# Antibody Fv variants against an Arm DNA-binding domain-containing protein

The target, an Arm DNA-binding domain-containing protein: MEKQLFVKLSLNFNLRSFKDESVMAIIYAVVNFNGQQFKVNTNMKVYKPNWDYRNQKAKVEPYLTKQENLNNSIANKKIIEIREKFEELKLSLFNKSIDNITQMKGLRTIDCGRRKFSIMMQHHVLR

The starting Fv, its heavy (HC) and light (LC) chains each numbered sequentially: VH: EVQLVQSGAEVKKPGSSVKVSCKASGGTFSDSGISWVRQAPGQGLEWMGVIFLSRDTANYAQKFQGRVTITADESTSTAYMELSSLRSEDTAVYYCARLSKSDSGRDSWGQGTLVTVSS VL: NFMLTQPHSVSESPGKTVTISCTRSSGSFGFQGVQWYQQRPGSAPTTVIYESDDRASGVPDRFSGSIDSSSNSASLTISGLKTEDEADYYCQSRDSSTRTYVFGGGTKLTVL

All structures and binding outcomes here are computed predictions, not measurements.

## Serine in place of LC Thr98

LC Thr98, in CDR-L3, only grazes target Pro49. With serine here, the Fv is predicted to grip the target less well, so the starting design remains the current lead. The variant cannot be placed reliably, and so faint a contact does not explain the loss.

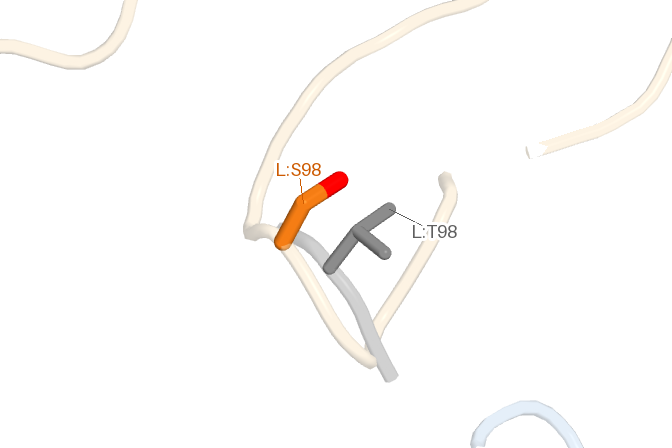
Serine in place of LC Thr98, old side chain gray and new orange; target residues, blue in other close-ups, are too distant to appear. These views use one predicted model apiece and draw its polar contacts as dashes; some don't hold up in repeat predictions, and the text doesn't count them.

## Isoleucine, methionine and glutamine in place of LC Phe31, Arg94 and Ser97

LC Phe31, in CDR-L1, lies against target Met24, Gln67, Glu68 and Asn71, its backbone hydrogen-bonded to Thr65. In CDR-L3, LC Arg94 pairs with target Glu68 and bonds to the Tyr63 backbone, while LC Ser97 touches target Ser22.

Against the current lead, modelled binding is weaker. No dependable pose emerges. Losing the ring or the charge could each matter, but this variant cannot separate the swaps.

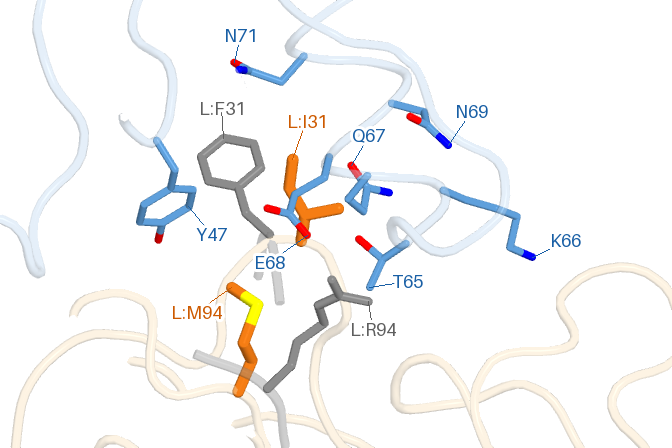
Isoleucine and methionine in place of LC Phe31 and Arg94, overlaid on the earlier pose near target Tyr47, Thr65 and Glu68.

## Arginine in place of LC Phe31

This swap changes only the ring lying against target Met24, Gln67, Glu68 and Asn71. It leaves the Fv a weaker binder in the prediction, with no clear placement. That patch probably prefers a flat, nonpolar face to a flexible, charged side chain, since even polar residues offer carbon atoms to pack against.

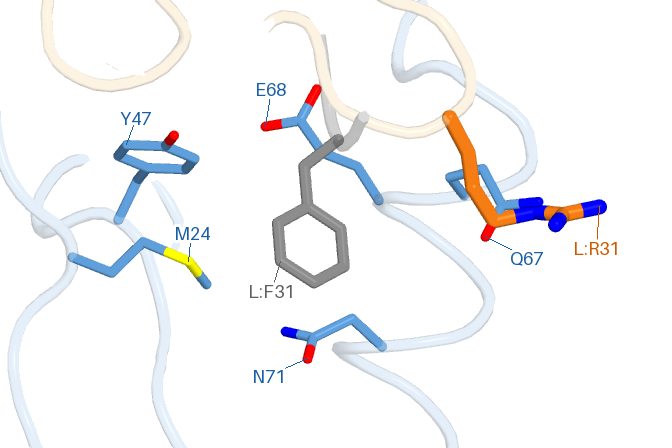
Arginine in place of LC Phe31, overlaid on the earlier pose beside target Met24, Tyr47, Gln67, Glu68 and Asn71.

## Glutamate, isoleucine and arginine in place of HC Arg55, LC Phe29 and LC Phe31

HC Arg55, in CDR-H2, forms a salt bridge with target Glu61 and a hydrogen bond with Tyr63, but sits near positively charged Lys59. LC Phe29 has no persistent target contact, and LC Phe31 covers the patch around target Met24.

The calculation suggests poorer binding, and the pose is uncertain. Arginine at LC 31 is unfavorable alone and may suffice to explain this, leaving the other swaps unjudged.

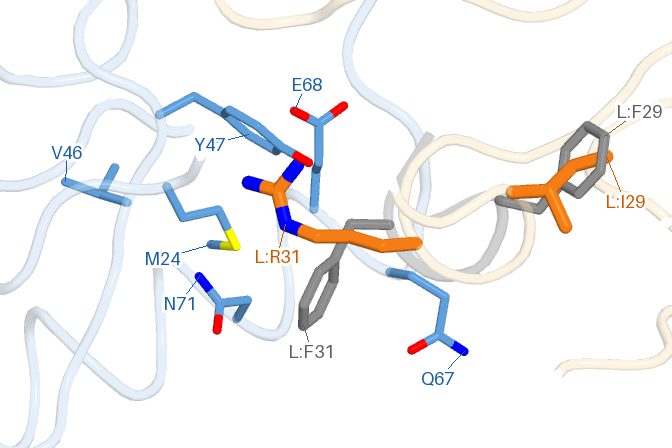
Isoleucine and arginine in place of LC Phe29 and Phe31, overlaid on the earlier pose near target Met24, Val46 and Tyr47.

## Serine in place of LC Arg94

LC Arg94 reaches both the target's Glu68 carboxylate and its Tyr63 backbone. The serine variant is predicted to be a weaker binder than the current lead. Its contacts are unresolved, but a short, neutral side chain cannot replace the salt bridge, which is the likely cost.

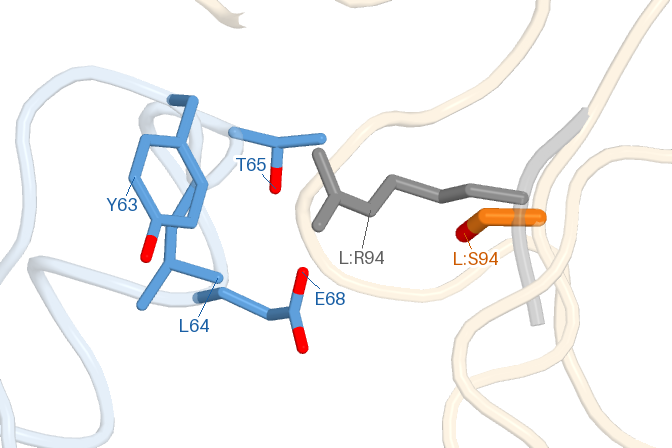
Serine in place of LC Arg94, overlaid on the earlier pose beside target Tyr63, Leu64, Thr65 and Glu68.

## Aspartate in place of LC Glu51

LC Glu51, in CDR-L2, rests against target Thr65 and Lys66 and hydrogen-bonds to the Lys66 backbone. With aspartate, the Fv is predicted to grip the target far better, and this becomes the current lead.

Aspartate keeps the same contacts. Nearby, LC Asp53 gains a salt bridge to target Lys66, while LC Gln32 loses its hydrogen bond to target Tyr47. Holding the same charge on a side chain one methylene shorter may let the loop settle closer around the lysine.

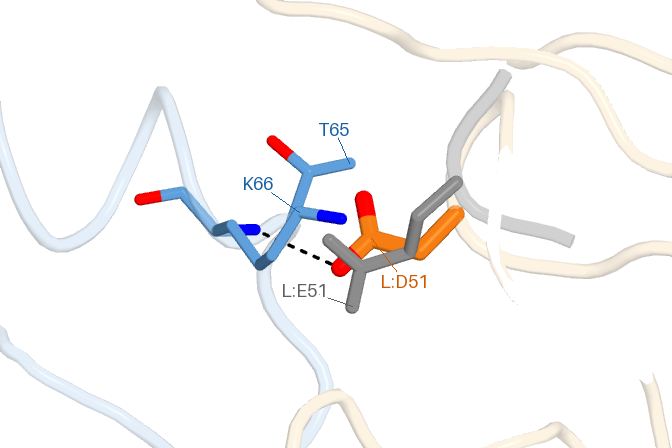
Aspartate in place of LC Glu51, with target Thr65 and Lys66.

## Tyrosine in place of LC Ser97

LC Ser97 sits against target Ser22. Compared with the current lead, the tyrosine variant computes as weaker. The ring meets target Glu21, Lys48 and Pro49 instead, and HC Arg55 comes to lie against target Tyr63. These added contacts bring no net benefit and do not explain the decline.

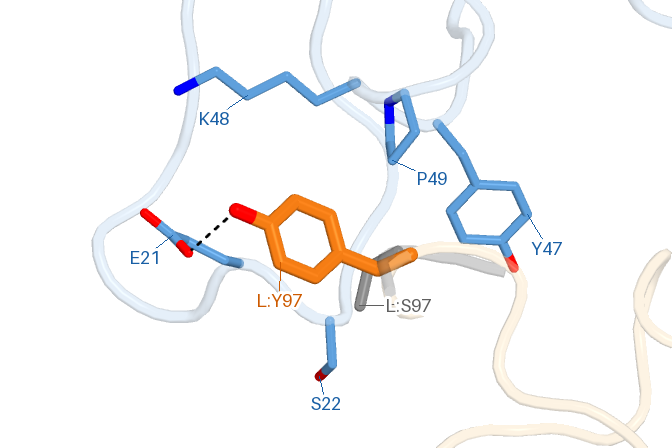
Tyrosine in place of LC Ser97, with target Glu21, Ser22, Tyr47, Lys48 and Pro49.

## Tyrosine in place of LC Gln32

LC Gln32, in CDR-L1, still leans on target Tyr47 in the current lead. The swap leaves a far weaker predicted binder, without a trustworthy pose. A rigid ring may simply not fit where the slimmer glutamine does.

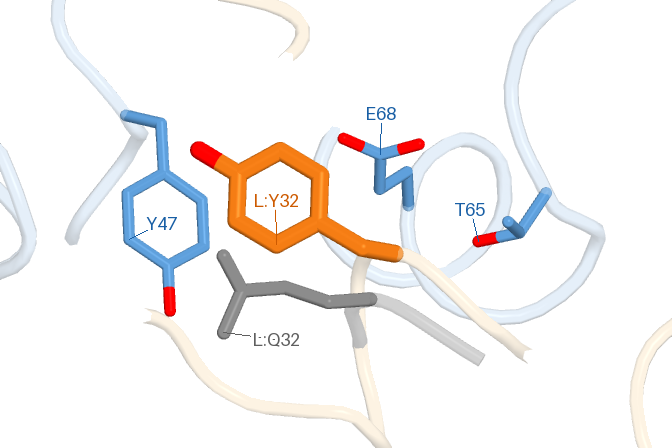
Tyrosine in place of LC Gln32, with target Tyr47, Thr65 and Glu68.

## Threonine in place of HC Lys101, tyrosines in place of LC Phe31 and Asp53

HC Lys101, in CDR-H3, brushes target Pro62. LC Phe31 covers the target's Met24 patch, and LC Asp53 pairs with target Lys66.

Modelling suggests much poorer binding and gives no reliable arrangement. Removing a salt bridge and adding a hydroxyl to a packed ring are both plausible costs, though neither is isolated.

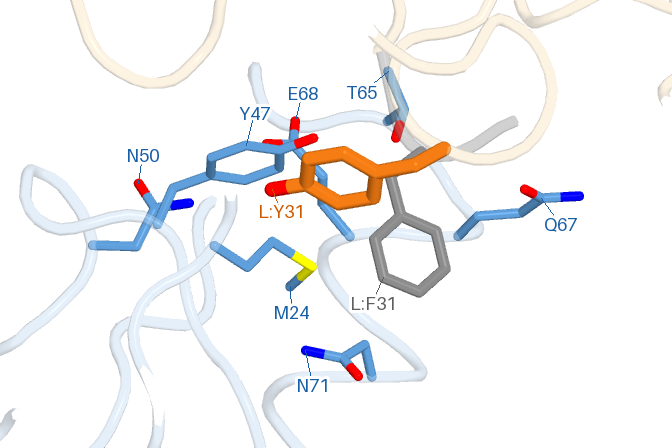
Tyrosine in place of LC Phe31, overlaid on the earlier pose near target Met24, Tyr47, Gln67 and Asn71.

## Threonine, arginine and glutamate in place of HC Ser102, LC Gln32 and LC Asp51

HC Ser102 has no lasting target contact, LC Gln32 touches target Tyr47, and LC Asp51 holds target Thr65 and Lys66. With these swaps, the Fv is expected to grip far less well, and its position is uncertain. Restoring glutamate undoes a large predicted gain, which probably contributes; the arginine may add to the damage.

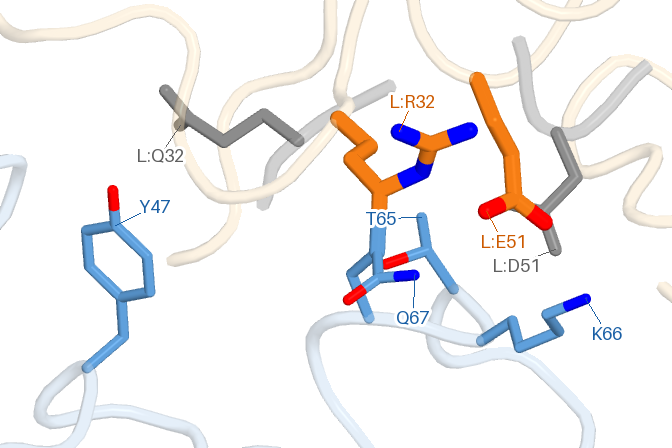
Arginine and glutamate in place of LC Gln32 and Asp51, with target Tyr47, Thr65, Lys66 and Gln67.

## Valine in place of LC Ser96

LC Ser96, in CDR-L3, touches target Tyr47 and hydrogen-bonds to Glu68. Set against the current lead, predicted binding is weaker.

Valine contacts target Tyr47 and Pro49 but has no hydroxyl for Glu68. Although the LC Phe31 backbone gains a bond to target Tyr47, LC Asp51 loses its contact with target Thr65 and its bond to the Lys66 backbone, and LC Asp53 loses its salt bridge. The branched side chain seems to disturb the fit well beyond its own site.

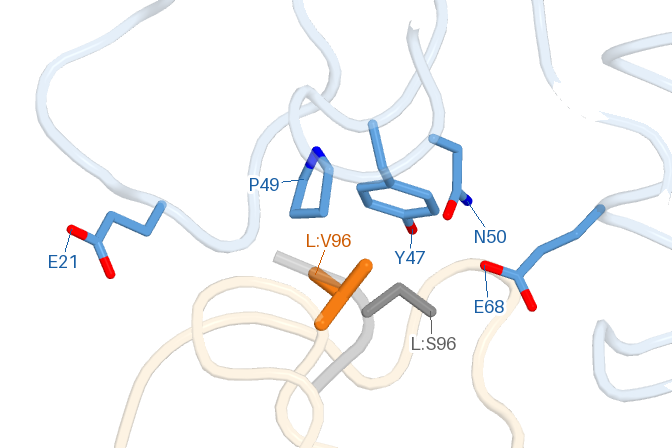
Valine in place of LC Ser96, with target Tyr47, Pro49 and Glu68.

## Glutamine, leucine and tryptophan in place of HC Arg55, HC Ser102 and LC Ser96

HC Arg55 pairs with target Glu61, HC Ser102 has no regular partner, and LC Ser96 meets target Tyr47 and Glu68. This variant is modelled as a far weaker binder than the current lead.

The glutamine makes no stable contact, the leucine reaches target Pro62 and Tyr63, and the tryptophan bonds to target Asn50 while lying against Tyr63 and Leu64. HC Lys101 and LC Asp51 also gain interactions. However, HC Phe52 and LC Arg94 let go of target Tyr63, and LC Ser97 leaves target Ser22. The added bulk may shift the Fv out of a better fit.

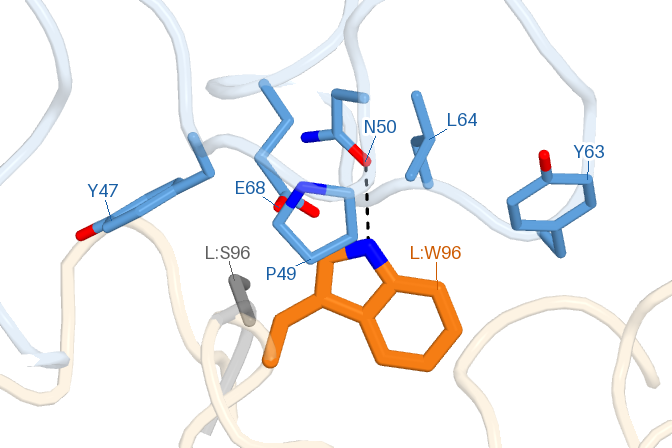
Tryptophan in place of LC Ser96, with target Tyr47, Asn50, Tyr63, Leu64 and Glu68.

## Valine in place of LC Gln32

This swap shortens the side chain lying against target Tyr47. The prediction leaves the Fv a much weaker binder.

Valine still touches target Tyr47, to which the LC Phe31 backbone gains a bond. LC Asp53 loses target Lys66, LC Arg94 loses the target Tyr63 backbone, and LC Ser97 moves from target Ser22 to Glu21. Since tyrosine also fares badly, glutamine's flexible, polar side chain may help keep the surrounding contacts aligned.

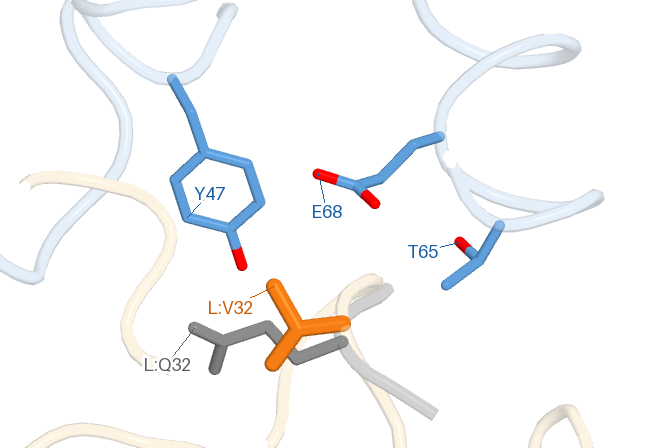
Valine in place of LC Gln32, with target Tyr47, Thr65 and Glu68.

## Glutamate in place of HC Arg55

HC Arg55 pairs with target Glu61, and this time its charge is reversed with no accompanying swap. The calculation suggests better binding, making this the current lead.

Glutamate lies against target Lys59, forms a salt bridge with it and hydrogen-bonds to Tyr63. That apparently outweighs sitting near the like charge of target Glu61, which also loses a salt bridge with LC Arg99. The earlier variant containing this glutamate therefore probably suffered from its LC swaps.

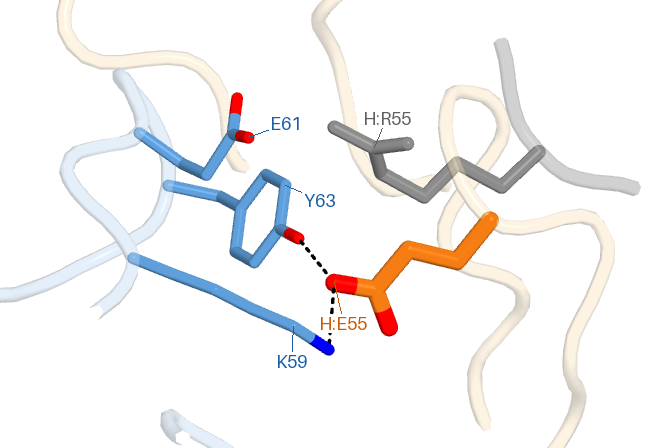
Glutamate in place of HC Arg55, with target Lys59, Glu61 and Tyr63.

## Tryptophan, leucine and phenylalanine in place of HC Ser54, LC Phe31 and LC Arg94

HC Ser54, in CDR-H2, skims target Glu61 and Tyr63. LC Phe31 now covers target Met24, Tyr47, Gln67 and Asn71, and LC Arg94 bonds to the target Tyr63 backbone.

The variant is predicted to bind far more weakly than the current lead, and no convincing pose is found. Both LC positions have already responded poorly to single swaps, so they are reasonable suspects, though the tryptophan could contribute.

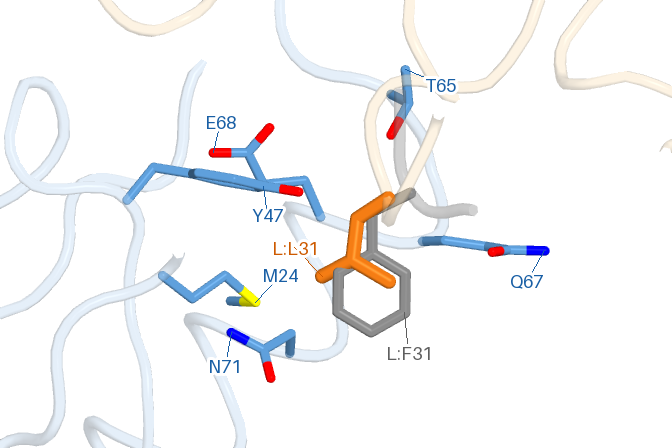
Leucine in place of LC Phe31, with target Met24, Tyr47, Gln67 and Asn71.

## Threonine, aspartate and glutamine in place of HC Leu99, LC Ser28 and LC Arg99

HC Leu99, in CDR-H3, just reaches target Tyr63, and LC Ser28, in CDR-L1, has no consistent contact. LC Arg99, in CDR-L3, rests on target Pro49 and bonds to its backbone and to Asn50, but lies near Lys59.

With these swaps, the Fv is predicted to grip better, and all three enter the current lead. Glutamine keeps the packing against target Pro49 and the Asn50 bond, while neither threonine nor aspartate engages the target steadily. LC Phe31 adds contact with target Glu68, and LC Ser97 with target Tyr47. LC Arg94 and Ser97 lose bonds to the target backbone at Tyr63 and Glu21, respectively. Relieving repulsion near target Lys59 is a plausible explanation, but no single swap can take the credit.

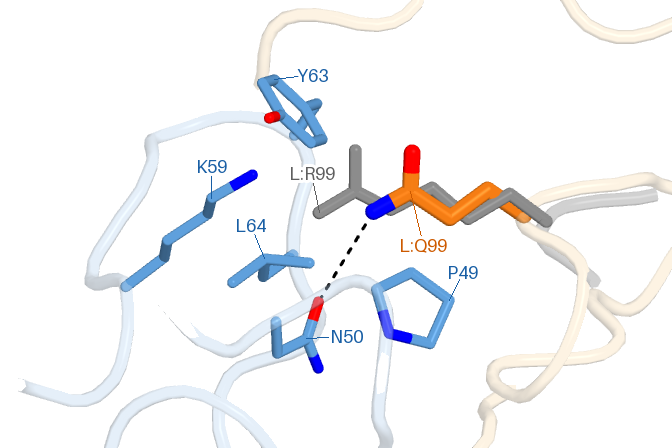
Glutamine in place of LC Arg99, with target Pro49, Asn50, Lys59, Tyr63 and Leu64.

## The swaps carried forward

The best design overall carries HC Glu55 and Thr99 with LC Asp28, Asp51 and Gln99. It is predicted to bind far better than the start, with moderate confidence in the modelled interface.

Its sequence: VH: EVQLVQSGAEVKKPGSSVKVSCKASGGTFSDSGISWVRQAPGQGLEWMGVIFLSEDTANYAQKFQGRVTITADESTSTAYMELSSLRSEDTAVYYCARTSKSDSGRDSWGQGTLVTVSS VL: NFMLTQPHSVSESPGKTVTISCTRSSGDFGFQGVQWYQQRPGSAPTTVIYDSDDRASGVPDRFSGSIDSSSNSASLTISGLKTEDEADYYCQSRDSSTQTYVFGGGTKLTVL

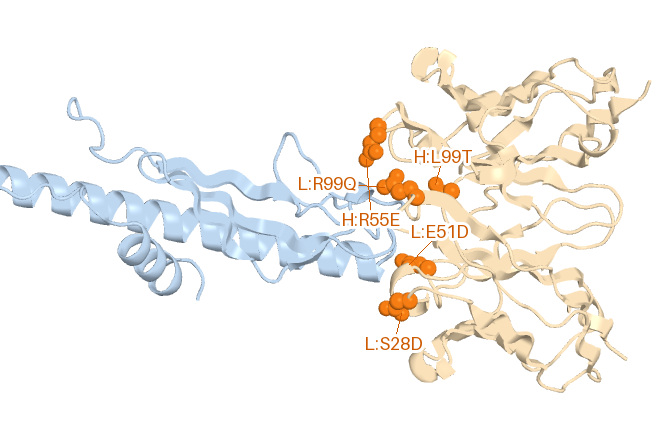
The whole complex, target pale blue and Fv pale orange, with side chains that differ from the start as orange spheres.

## What the predictions favor

The light chain carries most of the interface. The predictions favor acidic residues around target Lys66: a short aspartate at LC 51 for its backbone, and LC Asp53 and Asp54 for its charge. They favor phenylalanine at LC 31 against target Met24, Tyr47, Gln67, Glu68 and Asn71. Target Glu68 is served by the positive charge of LC Arg94 and the small hydroxyl side chain of LC Ser96. Glutamine is preferred at LC 32, although its direct contacts are modest, as are serine at LC 97 and threonine at LC 98.

Near target Lys59, less positive charge appears to help. Glutamate is favored at HC 55 and, more tentatively, glutamine at LC 99, while HC Phe52 supplies an aromatic partner for target Tyr63.

The predictions argue against arginine at LC 31, tyrosine or valine at LC 32, removing the charge at LC 94, and adding bulk at LC 96 or 97, where larger side chains find new contacts yet the variants are expected to bind less well.